The target is the hypervirulence associated protein TUDOR domain-containing protein of Paracoccus denitrificans, possibly a single domain of it: MARRFKVGDHVRWNSEAGRVSGTIIAVHASDFDYKGHTHRATADDPQYEIKSDKTDHIAAHKGSALDLA

The starting binder is an antibody Fv, numbered sequentially along each of its heavy and light chains: VH: QVQLVQSGAEVKKPGASVKVSCKASGYPFSRLTIHWVRQAPGQGLEWIGEFRLINGLTNYNEKFKSKATMTVDTSTNTAYMELSSLRSEDTAVYYCASEPDDKDADNDVYWGQGTLVTVSS VL: DIQMTQSPSSLSASVGDRVTITCSASSSAIIVYWYQQKPGKAPKLLIYDTSNLLSGVPSRFSGSGSGTDYTFTISSLQPEDIATYYCQQDVQYPLTFGQGTKVEIK

Here is the predicted structure of the unmutated complex.
């Protein structure tokens, strides 16, 4: 079961640089384009945009990759 | 299955305070989110706020930030909401509702039976 | 804040009729839930994540939609479906409900 997150939630996930954290800034419940690639999303399995705590980076992840922090 | 049992109905005068309780069972309390929702007579549902026990954080609807205070007592698995400076328009049924924060939990939301708070002079 | 606007406010239909309730959000990319509330009772969740029925919910109930426009349907209205129905979003604080749709039998 995918965990549900809200805009404003603080989360952690795994990146190439290790375990990182950030804040949810958008929720996608349908397919969207991100950095030149189409990302699959549905209302049942949404994707989240997260602004990193330490950088200006914005990541896109499914809820299964995220933990509340 | 989460079960939520709320304290009984209250009658208060304007200016008083009330503290509504919501005792949870059937799931580890520390892994629940507890919401408070009100429904004035004949009206719709309004979200007051939530207490996320997994990280101890609260989120309030700005409309209720100066009215409601949410607390928990982990020794009794009980959530509380205190309403201050009561006015007649605060008359409503107040619900607690909860869902587990675990990734493998079901998708349901569990509701208490509601607590009627009546504010009259 | 995301405002959820339900339509109609009330409706009256016959047993067996198809009933449709809409919910419009003031901003896009949301996920909605649908609750049923009978008089004197707490709300009961029927549909989560826009279109998924909770276990034990009859198959005559369905939900669909995306963006700002969401639909709740009862394919064949039954006497026990008399209730007020609410949509809700929980993707952004504060959590918000629609105003409700009261469903009655003629």
């Amino acid at each position: 079961m995918a965990r549900r997150f809200k805009v404003g939630d603080h989360v952690r996930w795994n990146s190439e640089a290790g375990r990182v954290s950030g804040t949810i800034i958008a929720v996608h419940a349908s397919d969207f384009d991100y950095k030149g690639h189409t990302h699959r999303a549905t209302a049942d399995d949404p994707q989240y945009e997260i602004k990193s705590d330490k950088t200006d980076h914005i990541a896109a992840h499914k809820g299964s990759a995220l933990d509340l922090a | 299955q989460v079960q939520l049992v709320q304290s009984g109905a209250e009658v208060k005068k304007p200016g008083a305070s009330v503290k509504v309780s919501c005792k949870a069972s059937g799931y580890p309390f520390s892994r629940l989110t507890i919401h408070w929702v009100r429904q004035a007579p004949g009206q719709g549902l309004e979200w007051i706020g939530e207490f996320r026990l997994i990280n101890g954080l609260t989120n309030y609807n700005e409309k209720f930030k100066s009215k409601a205070t949410m607390t928990v007592d982990t020794s009794t698995n009980t959530a509380y909401m205190e309403l201050s400076s009561l006015r007649s328009e605060d008359t409503a049924v107040y619900y607690c509702a909860s869902e587990p924060d675990d990734k493998d939990a079901d998708n349901d939301v569990y509701w208490g039976q509601g607590t009627l708070v009546t504010v009259s002079s | 804040d995301i405002q959820m606007t339900q339509s109609p406010s009330s409706l009256s239909a016959s047993v067996g009729d198809r009933v449709t309730i809409t919910c419009s959000a003031s901003s896009s990319a949301i996920i909605v839930y649908w609750y049923q509330q009978k008089p004197g009772k707490a709300p009961k969740l029927l549909i989560y994540d826009t279109s998924n029925l909770l276990s034990g919910v009859p198959s005559r109930f369905s939900g669909s939609g995306s963006g700002t426009d969401y639909t709740f349907t009862i394919s064949s209205l039954q006497p026990e479906d008399i209730a007020t129905y609410y949509c809700q979003q929980d993707v952004q604080y504060p959590l918000t409900f629609g105003q409700g749709t009261k469903v009655e039998i003629k």

The site combines target strand residues, including Val7, Asp9 and Val27, with loops bearing the basic Arg3, Arg4 and Lys6, the small Ala29 and Ala43, and the acidic Asp44. Initially, the heavy chain meets the target's N-terminus, Asp9 and C-terminal end, while all three light-chain CDRs spread across the site. Each design is compared with the parent, the best design up to that point. All structures and outcomes are model predictions, and experiments might show otherwise.

## Design 1: heavy N107H and light D90N

With heavy N107H in CDR-H3 and light D90N in CDR-L3, the design is neither a better nor a poorer predicted binder. Heavy His107 trades the asparagine's contact with target Met1 for a hydrogen bond to Arg3, while light Asn90 only grazes target Lys6, against which the aspartate rested. The heavy chain gains other hydrogen bonds but loses its salt bridge to target Asp67, so the changes may offset one another. Neither substitution is retained.

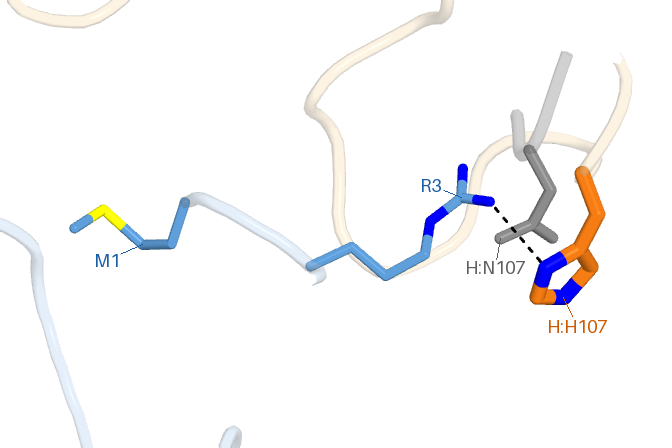
Heavy N107H near target Met1 and Arg3, with the old side chain in gray, the new one in orange and target residues in blue. Dashes in these pictures mark polar contacts in a single prediction; a bond that most other predictions lack is treated as absent in the text.

## Design 2: light D90R

Light D90R leaves predicted binding about the same. The Fv adopts a different pose, in which light Arg90 lies against target Lys6 and makes a backbone hydrogen bond with Val7. That bond may be balanced by the cost of bringing positive charges together. The parent stands.

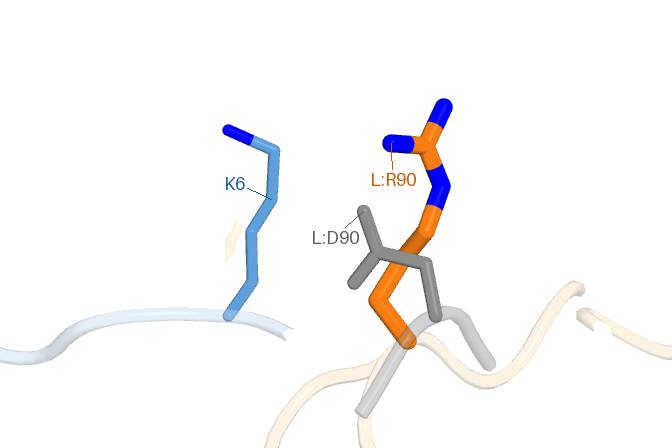
Light D90R beside target Lys6, with the old binder laid onto the new pose.

## Design 3: light A29E

Light A29E, in CDR-L1, gives a far better predicted binder. The alanine merely brushes target Val27, whereas the glutamate hydrogen-bonds to the backbone of target Ala29 and Ser30 and to the serine side chain. A carboxylate accepts hydrogen bonds well, and the longer side chain probably anchors a loop that alanine cannot reach. This design becomes the parent.

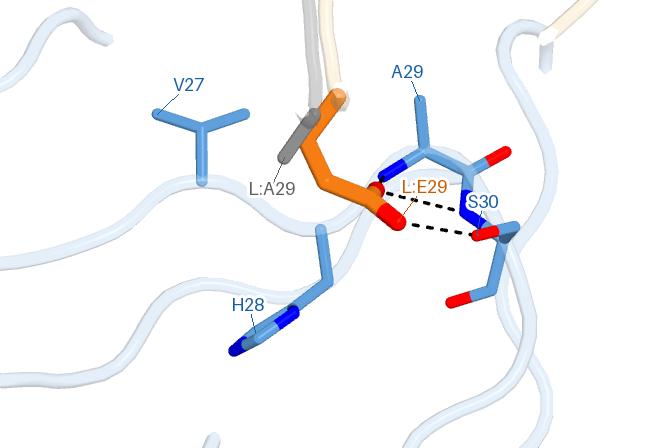
Light A29E with target Val27, His28, Ala29 and Ser30.

## Design 4: light D49W

A better predicted binder results from light D49W in CDR-L2. The aspartate forms a salt bridge with target Arg4 but also sits near the like charge of Asp44. Tryptophan instead spreads across target Met1, Arg4, Ala43 and Asp44. Broader packing and relief of repulsion appear to outweigh the lost salt bridge, and the substitution is carried forward.

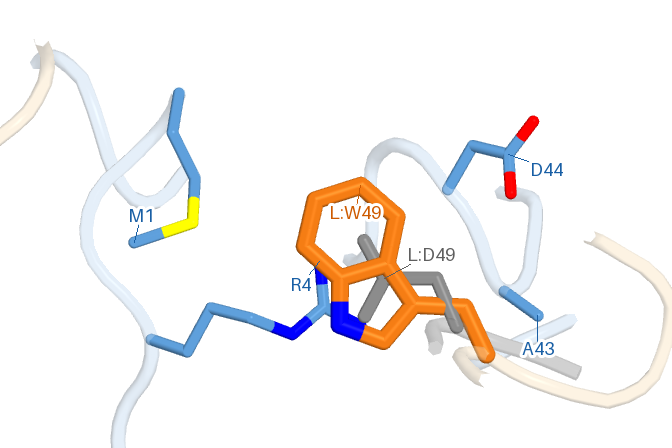
Light D49W among target Met1, Arg4, Ala43 and Asp44.

## Design 5: heavy D101N

Heavy D101N, in CDR-H3, yields a comparable predicted binder. Although heavy Asp101 pairs with target Arg3 in the starting design, it has no steady contact in this parent, and neither does asparagine. Removing the charge therefore seems to cost little. The parent is unchanged.

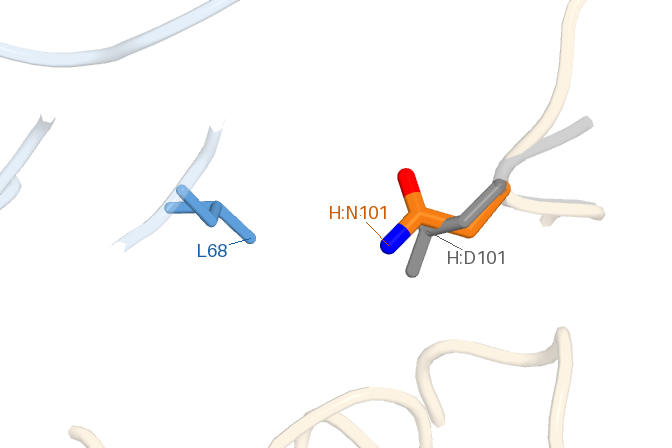
Heavy D101N with target Leu68.

## Design 6: light L54Q

Predicted binding is essentially unaltered by light L54Q. Neither leucine nor glutamine at this CDR-L2 position holds a contact with the target, which probably explains why the added polarity matters so little. Leucine stays.

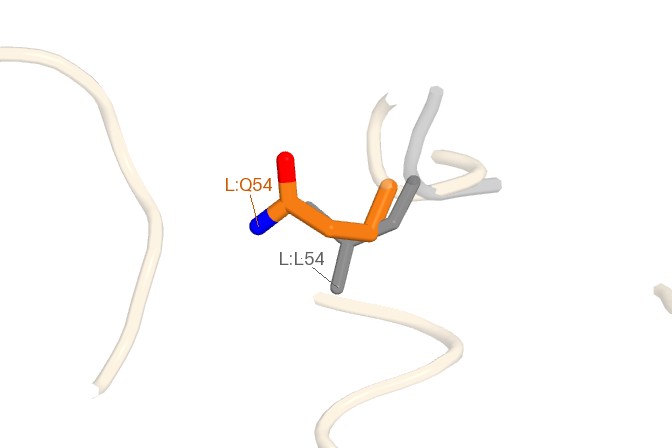
Light L54Q, with no target residue near enough to be drawn.

## Design 7: heavy N107D and light Y33V

Combining heavy N107D with light Y33V in CDR-L1 produces a far poorer predicted binder. Heavy Asn107 loses its faint contact with target Met1, and light Tyr33 its faint contact with Arg4. The pose shifts, bringing new heavy-chain contacts but parting light Glu29 from the target Ser30 backbone and light Trp49 from Met1. The original residues may support the pose indirectly, though their roles cannot be separated. Both substitutions are discarded.

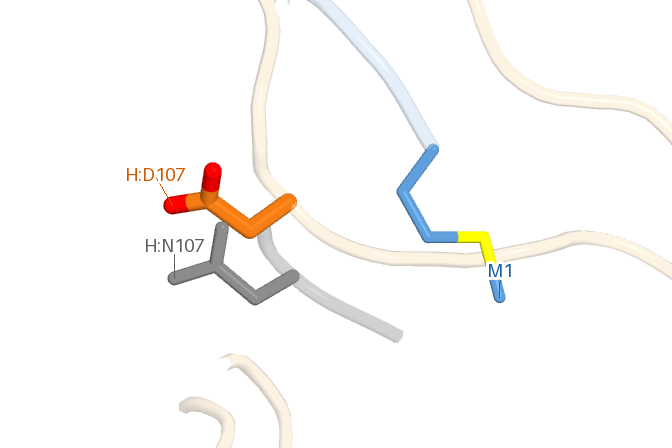
Heavy N107D near target Met1.

## Design 8: light Y93W

Light Y93W, in CDR-L3, makes the Fv a better predicted binder. Tyrosine rests on target Lys6 and hydrogen-bonds to Asp9. Tryptophan gives up that bond but covers Lys6, Gly8 and Asp9, while heavy Arg52 leaves target Leu68. Glycine has no side chain, so the larger ring can plausibly settle close to the strand. This is the new parent.

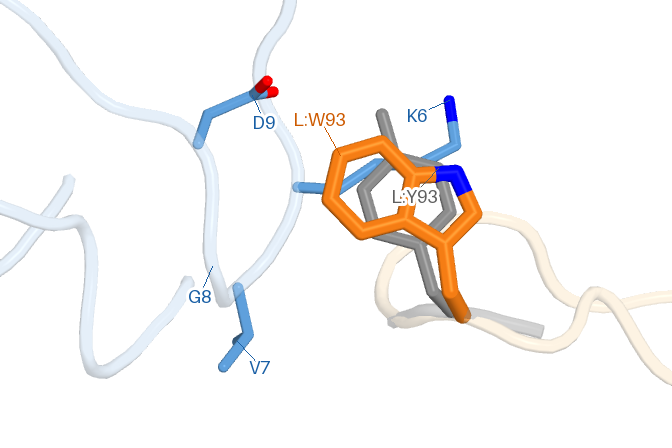
Light Y93W against target Lys6, Val7, Gly8 and Asp9.

## Design 9: light D90Y

With light D90Y the design is a far poorer predicted binder, and it is set aside. The aspartate has only marginal contact with target Lys6, and the tyrosine variant cannot be placed on the target with confidence, so contacts offer no explanation. Since asparagine and the flexible arginine are tolerated in earlier designs, a rigid ring may fit badly here.

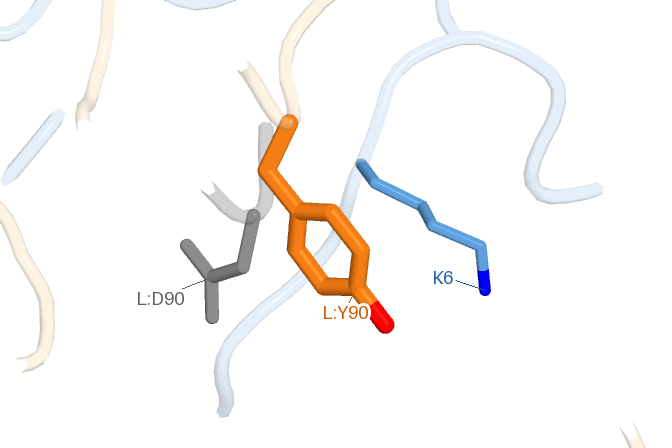
Light D90Y near target Lys6.

## Design 10: light W49D

Restoring aspartate through light W49D gives a far poorer predicted binder. The tryptophan's coverage of target Met1, Arg4, Ala43 and Asp44 shrinks to contact with Asp44 alone, and the earlier salt bridge to Arg4 does not return. Heavy-chain contacts rearrange without making up the loss. This supports the inference that the patch favors a broad ring over a small acid, and light Trp49 is kept.

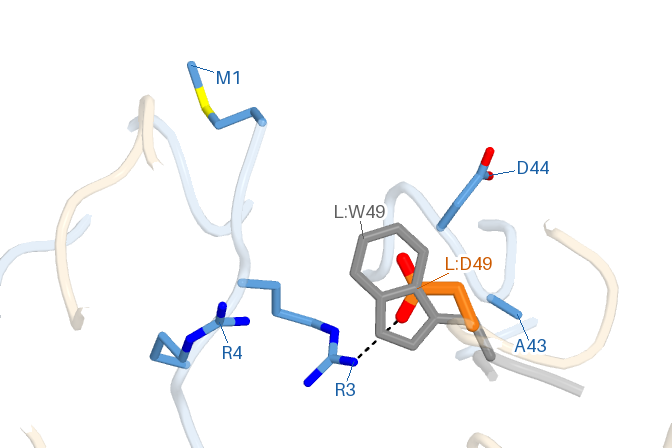
Light W49D with target Met1, Arg3, Arg4, Ala43 and Asp44.

## Design 11: light Q92Y

Light Q92Y, in CDR-L3, is an equivalent predicted binder. Glutamine skims target Lys6 and Val7, while tyrosine sits more fully against Val7. An aromatic ring suits a nonpolar neighbor, but this contact alone appears insufficient to matter. The parent remains.

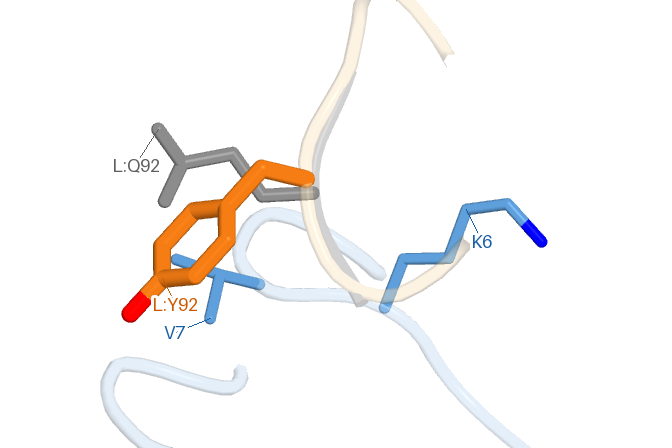
Light Q92Y beside target Lys6 and Val7.

## Design 12: light I30V and Q92Y

Pairing light I30V in CDR-L1 with light Q92Y gives a better predicted binder. Light Tyr92 again meets target Val7, and light Val30, like the isoleucine, only grazes target Ala29. Light Glu29 gains packing against that alanine but loses its bond to the Ser30 backbone, and binder contacts with target Met1 and Arg3 also lapse. These changes do not clearly explain the gain. Because Q92Y alone is neutral, the smaller valine seems to contribute, either independently or together with the tyrosine. Both are carried forward.

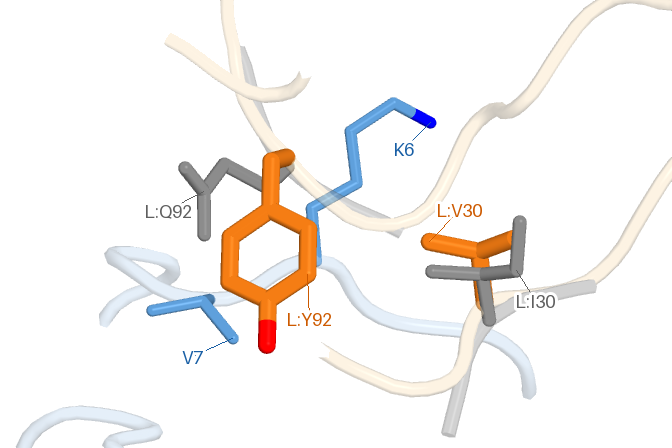
Light Q92Y and I30V, with target Lys6 and Val7.

## Design 13: heavy R52F

Heavy R52F, in CDR-H2, leaves the Fv a far poorer predicted binder. Arginine forms a salt bridge with target Asp9, despite lying near the positive Lys6. Phenylalanine instead leans on target Arg3 and Leu68 and offers Asp9 no polar partner, a likely cause of the decline. New salt bridges from heavy Glu50 and Asp101 do not compensate, and arginine is retained.

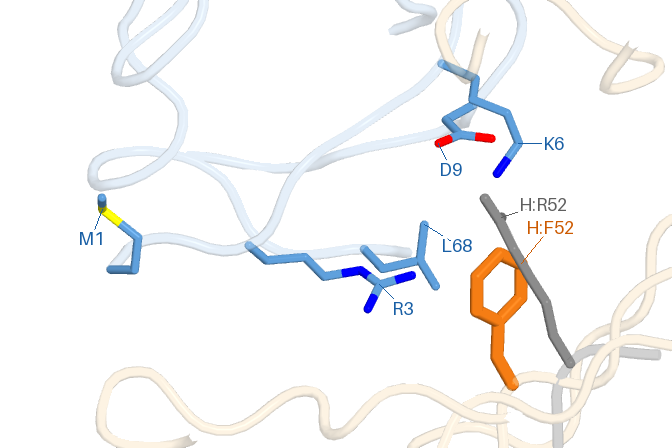
Heavy R52F with target Arg3, Lys6, Asp9 and Leu68.

## Design 14: heavy R52K

The conservative heavy R52K is a poorer predicted binder and is not adopted. Lysine keeps the charge but lies against target Leu68 without bridging to Asp9. Positive charge alone thus appears insufficient, and the reach and hydrogen-bonding geometry of arginine probably matter.

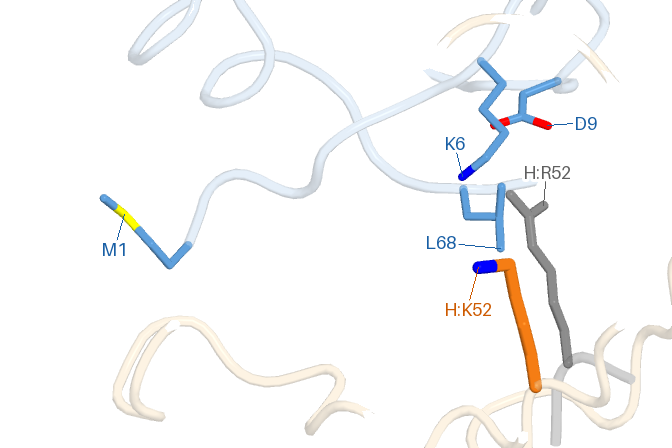
Heavy R52K with target Lys6, Asp9 and Leu68.

## Design 15: light Y92F

Light Y92F makes no appreciable difference to predicted binding. Phenylalanine meets target Val7 as tyrosine does, suggesting that the ring provides the contact and the hydroxyl is dispensable. Additional heavy-chain contacts bring no net benefit, and the parent keeps tyrosine.

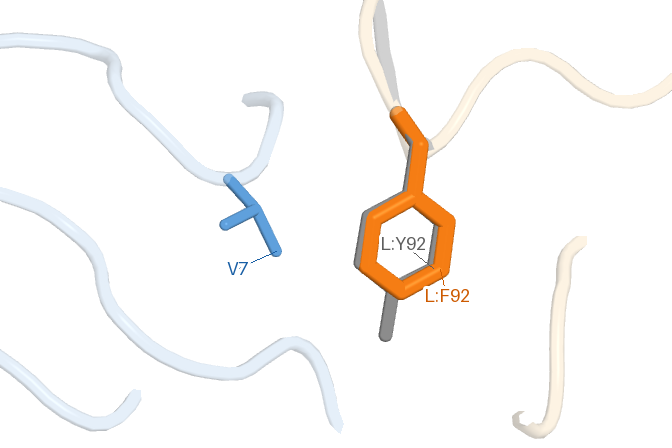
Light Y92F against target Val7.

## Design 16: heavy R52Y

A poorer predicted binder follows from heavy R52Y. Tyrosine replaces the salt bridge to target Asp9 with hydrogen bonds to Lys6 and Asp9, and also touches Leu68. Its hydroxyl may explain why the loss is smaller than with phenylalanine, yet neutral hydrogen bonds seem not to match the charged pair. Arginine stays.

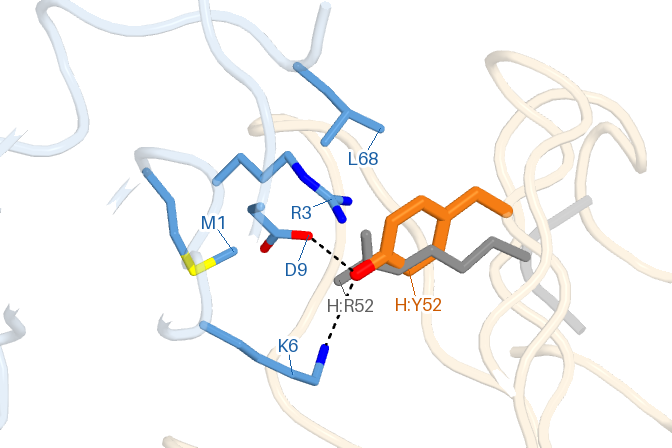
Heavy R52Y with target Lys6, Asp9 and Leu68.

## Design 17: light L95S

Light L95S, in CDR-L3, results in a far poorer predicted binder. Leucine lies against target Lys6, whereas the short, polar serine loses steady contact. Heavy Glu50 and light Asp90 now form salt bridges with that lysine without rescuing the design, which suggests that nonpolar support for its long side chain matters more than additional charge pairing. Leucine is kept.

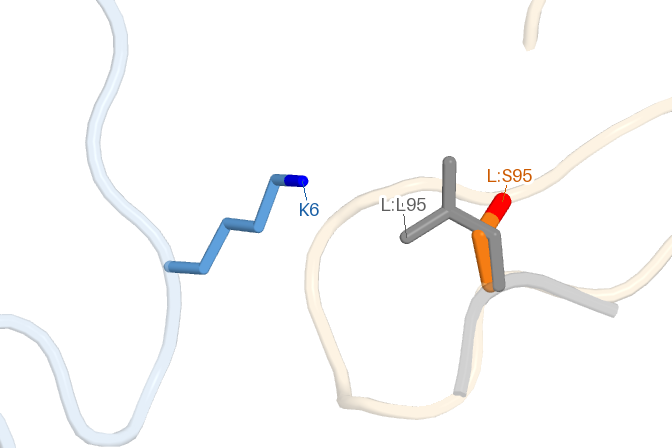
Light L95S near target Lys6.

## Design 18: heavy D101H

Heavy D101H is about as good a predicted binder as the parent, which it does not replace. Aspartate only brushes target Met1 and Ala2, and histidine makes no stable contact. As with asparagine, the result suggests that this position contributes little.

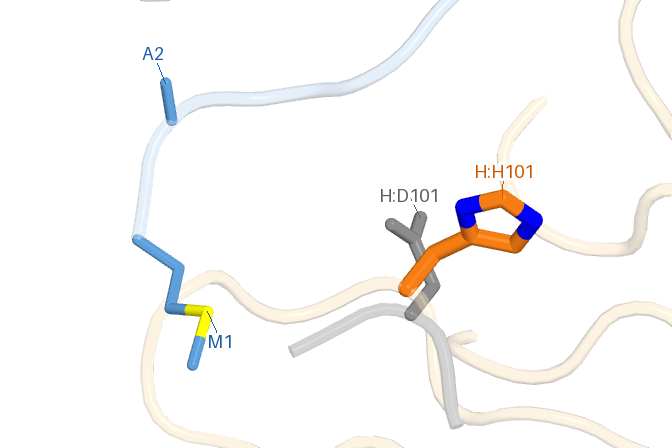
Heavy D101H near target Met1 and Ala2.

## The final design and the target's preferences

Design 12 is the best overall. It carries light A29E, I30V, D49W, Q92Y and Y93W with an unchanged heavy chain, and it is a far better predicted binder than the start, with a confidently modelled interface.

Its sequence is: VH: QVQLVQSGAEVKKPGASVKVSCKASGYPFSRLTIHWVRQAPGQGLEWIGEFRLINGLTNYNEKFKSKATMTVDTSTNTAYMELSSLRSEDTAVYYCASEPDDKDADNDVYWGQGTLVTVSS VL: DIQMTQSPSSLSASVGDRVTITCSASSSEVIVYWYQQKPGKAPKLLIYWTSNLLSGVPSRFSGSGSGTDYTFTISSLQPEDIATYYCQQDVYWPLTFGQGTKVEIK

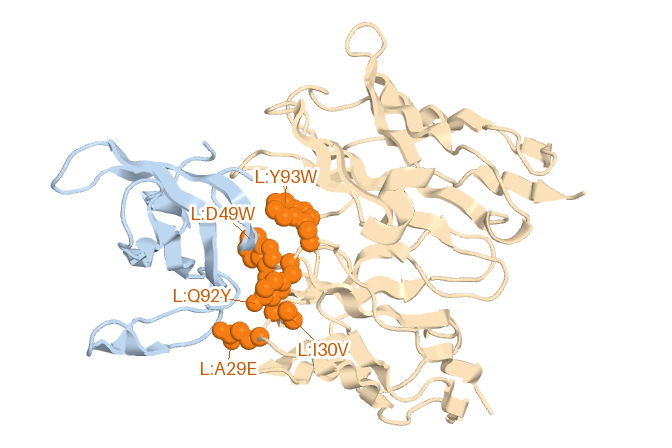
The whole final complex, with the target in pale blue, the binder in pale orange and side chains that differ from the start as orange spheres.

The predictions favor an interface carried mainly by the light chain, with polar anchors flanking broad packing. The anchors are light Glu29, which hydrogen-bonds to target Ala29 and Ser30, and heavy Arg52, which pairs with target Asp9. Tryptophan is favored at light 49, over target Arg4, Ala43 and Asp44, and at light 93, over target Lys6, Gly8 and Asp9, while nonpolar light Leu95 supports Lys6. Light Val30 is favored alongside Tyr92, for which phenylalanine serves equally. Light Ile31, Asn52 and Val91 keep their contacts throughout the comparison of start and finish, but are not tested by substitution.

Heavy 101 and light 54 tolerate the changes tried without benefit. The predictions disfavor phenylalanine, lysine or tyrosine at heavy 52, aspartate at light 49, tyrosine at light 90, serine at light 95, and heavy N107D combined with light Y33V. They also argue against giving up close packing on this target merely to add salt bridges.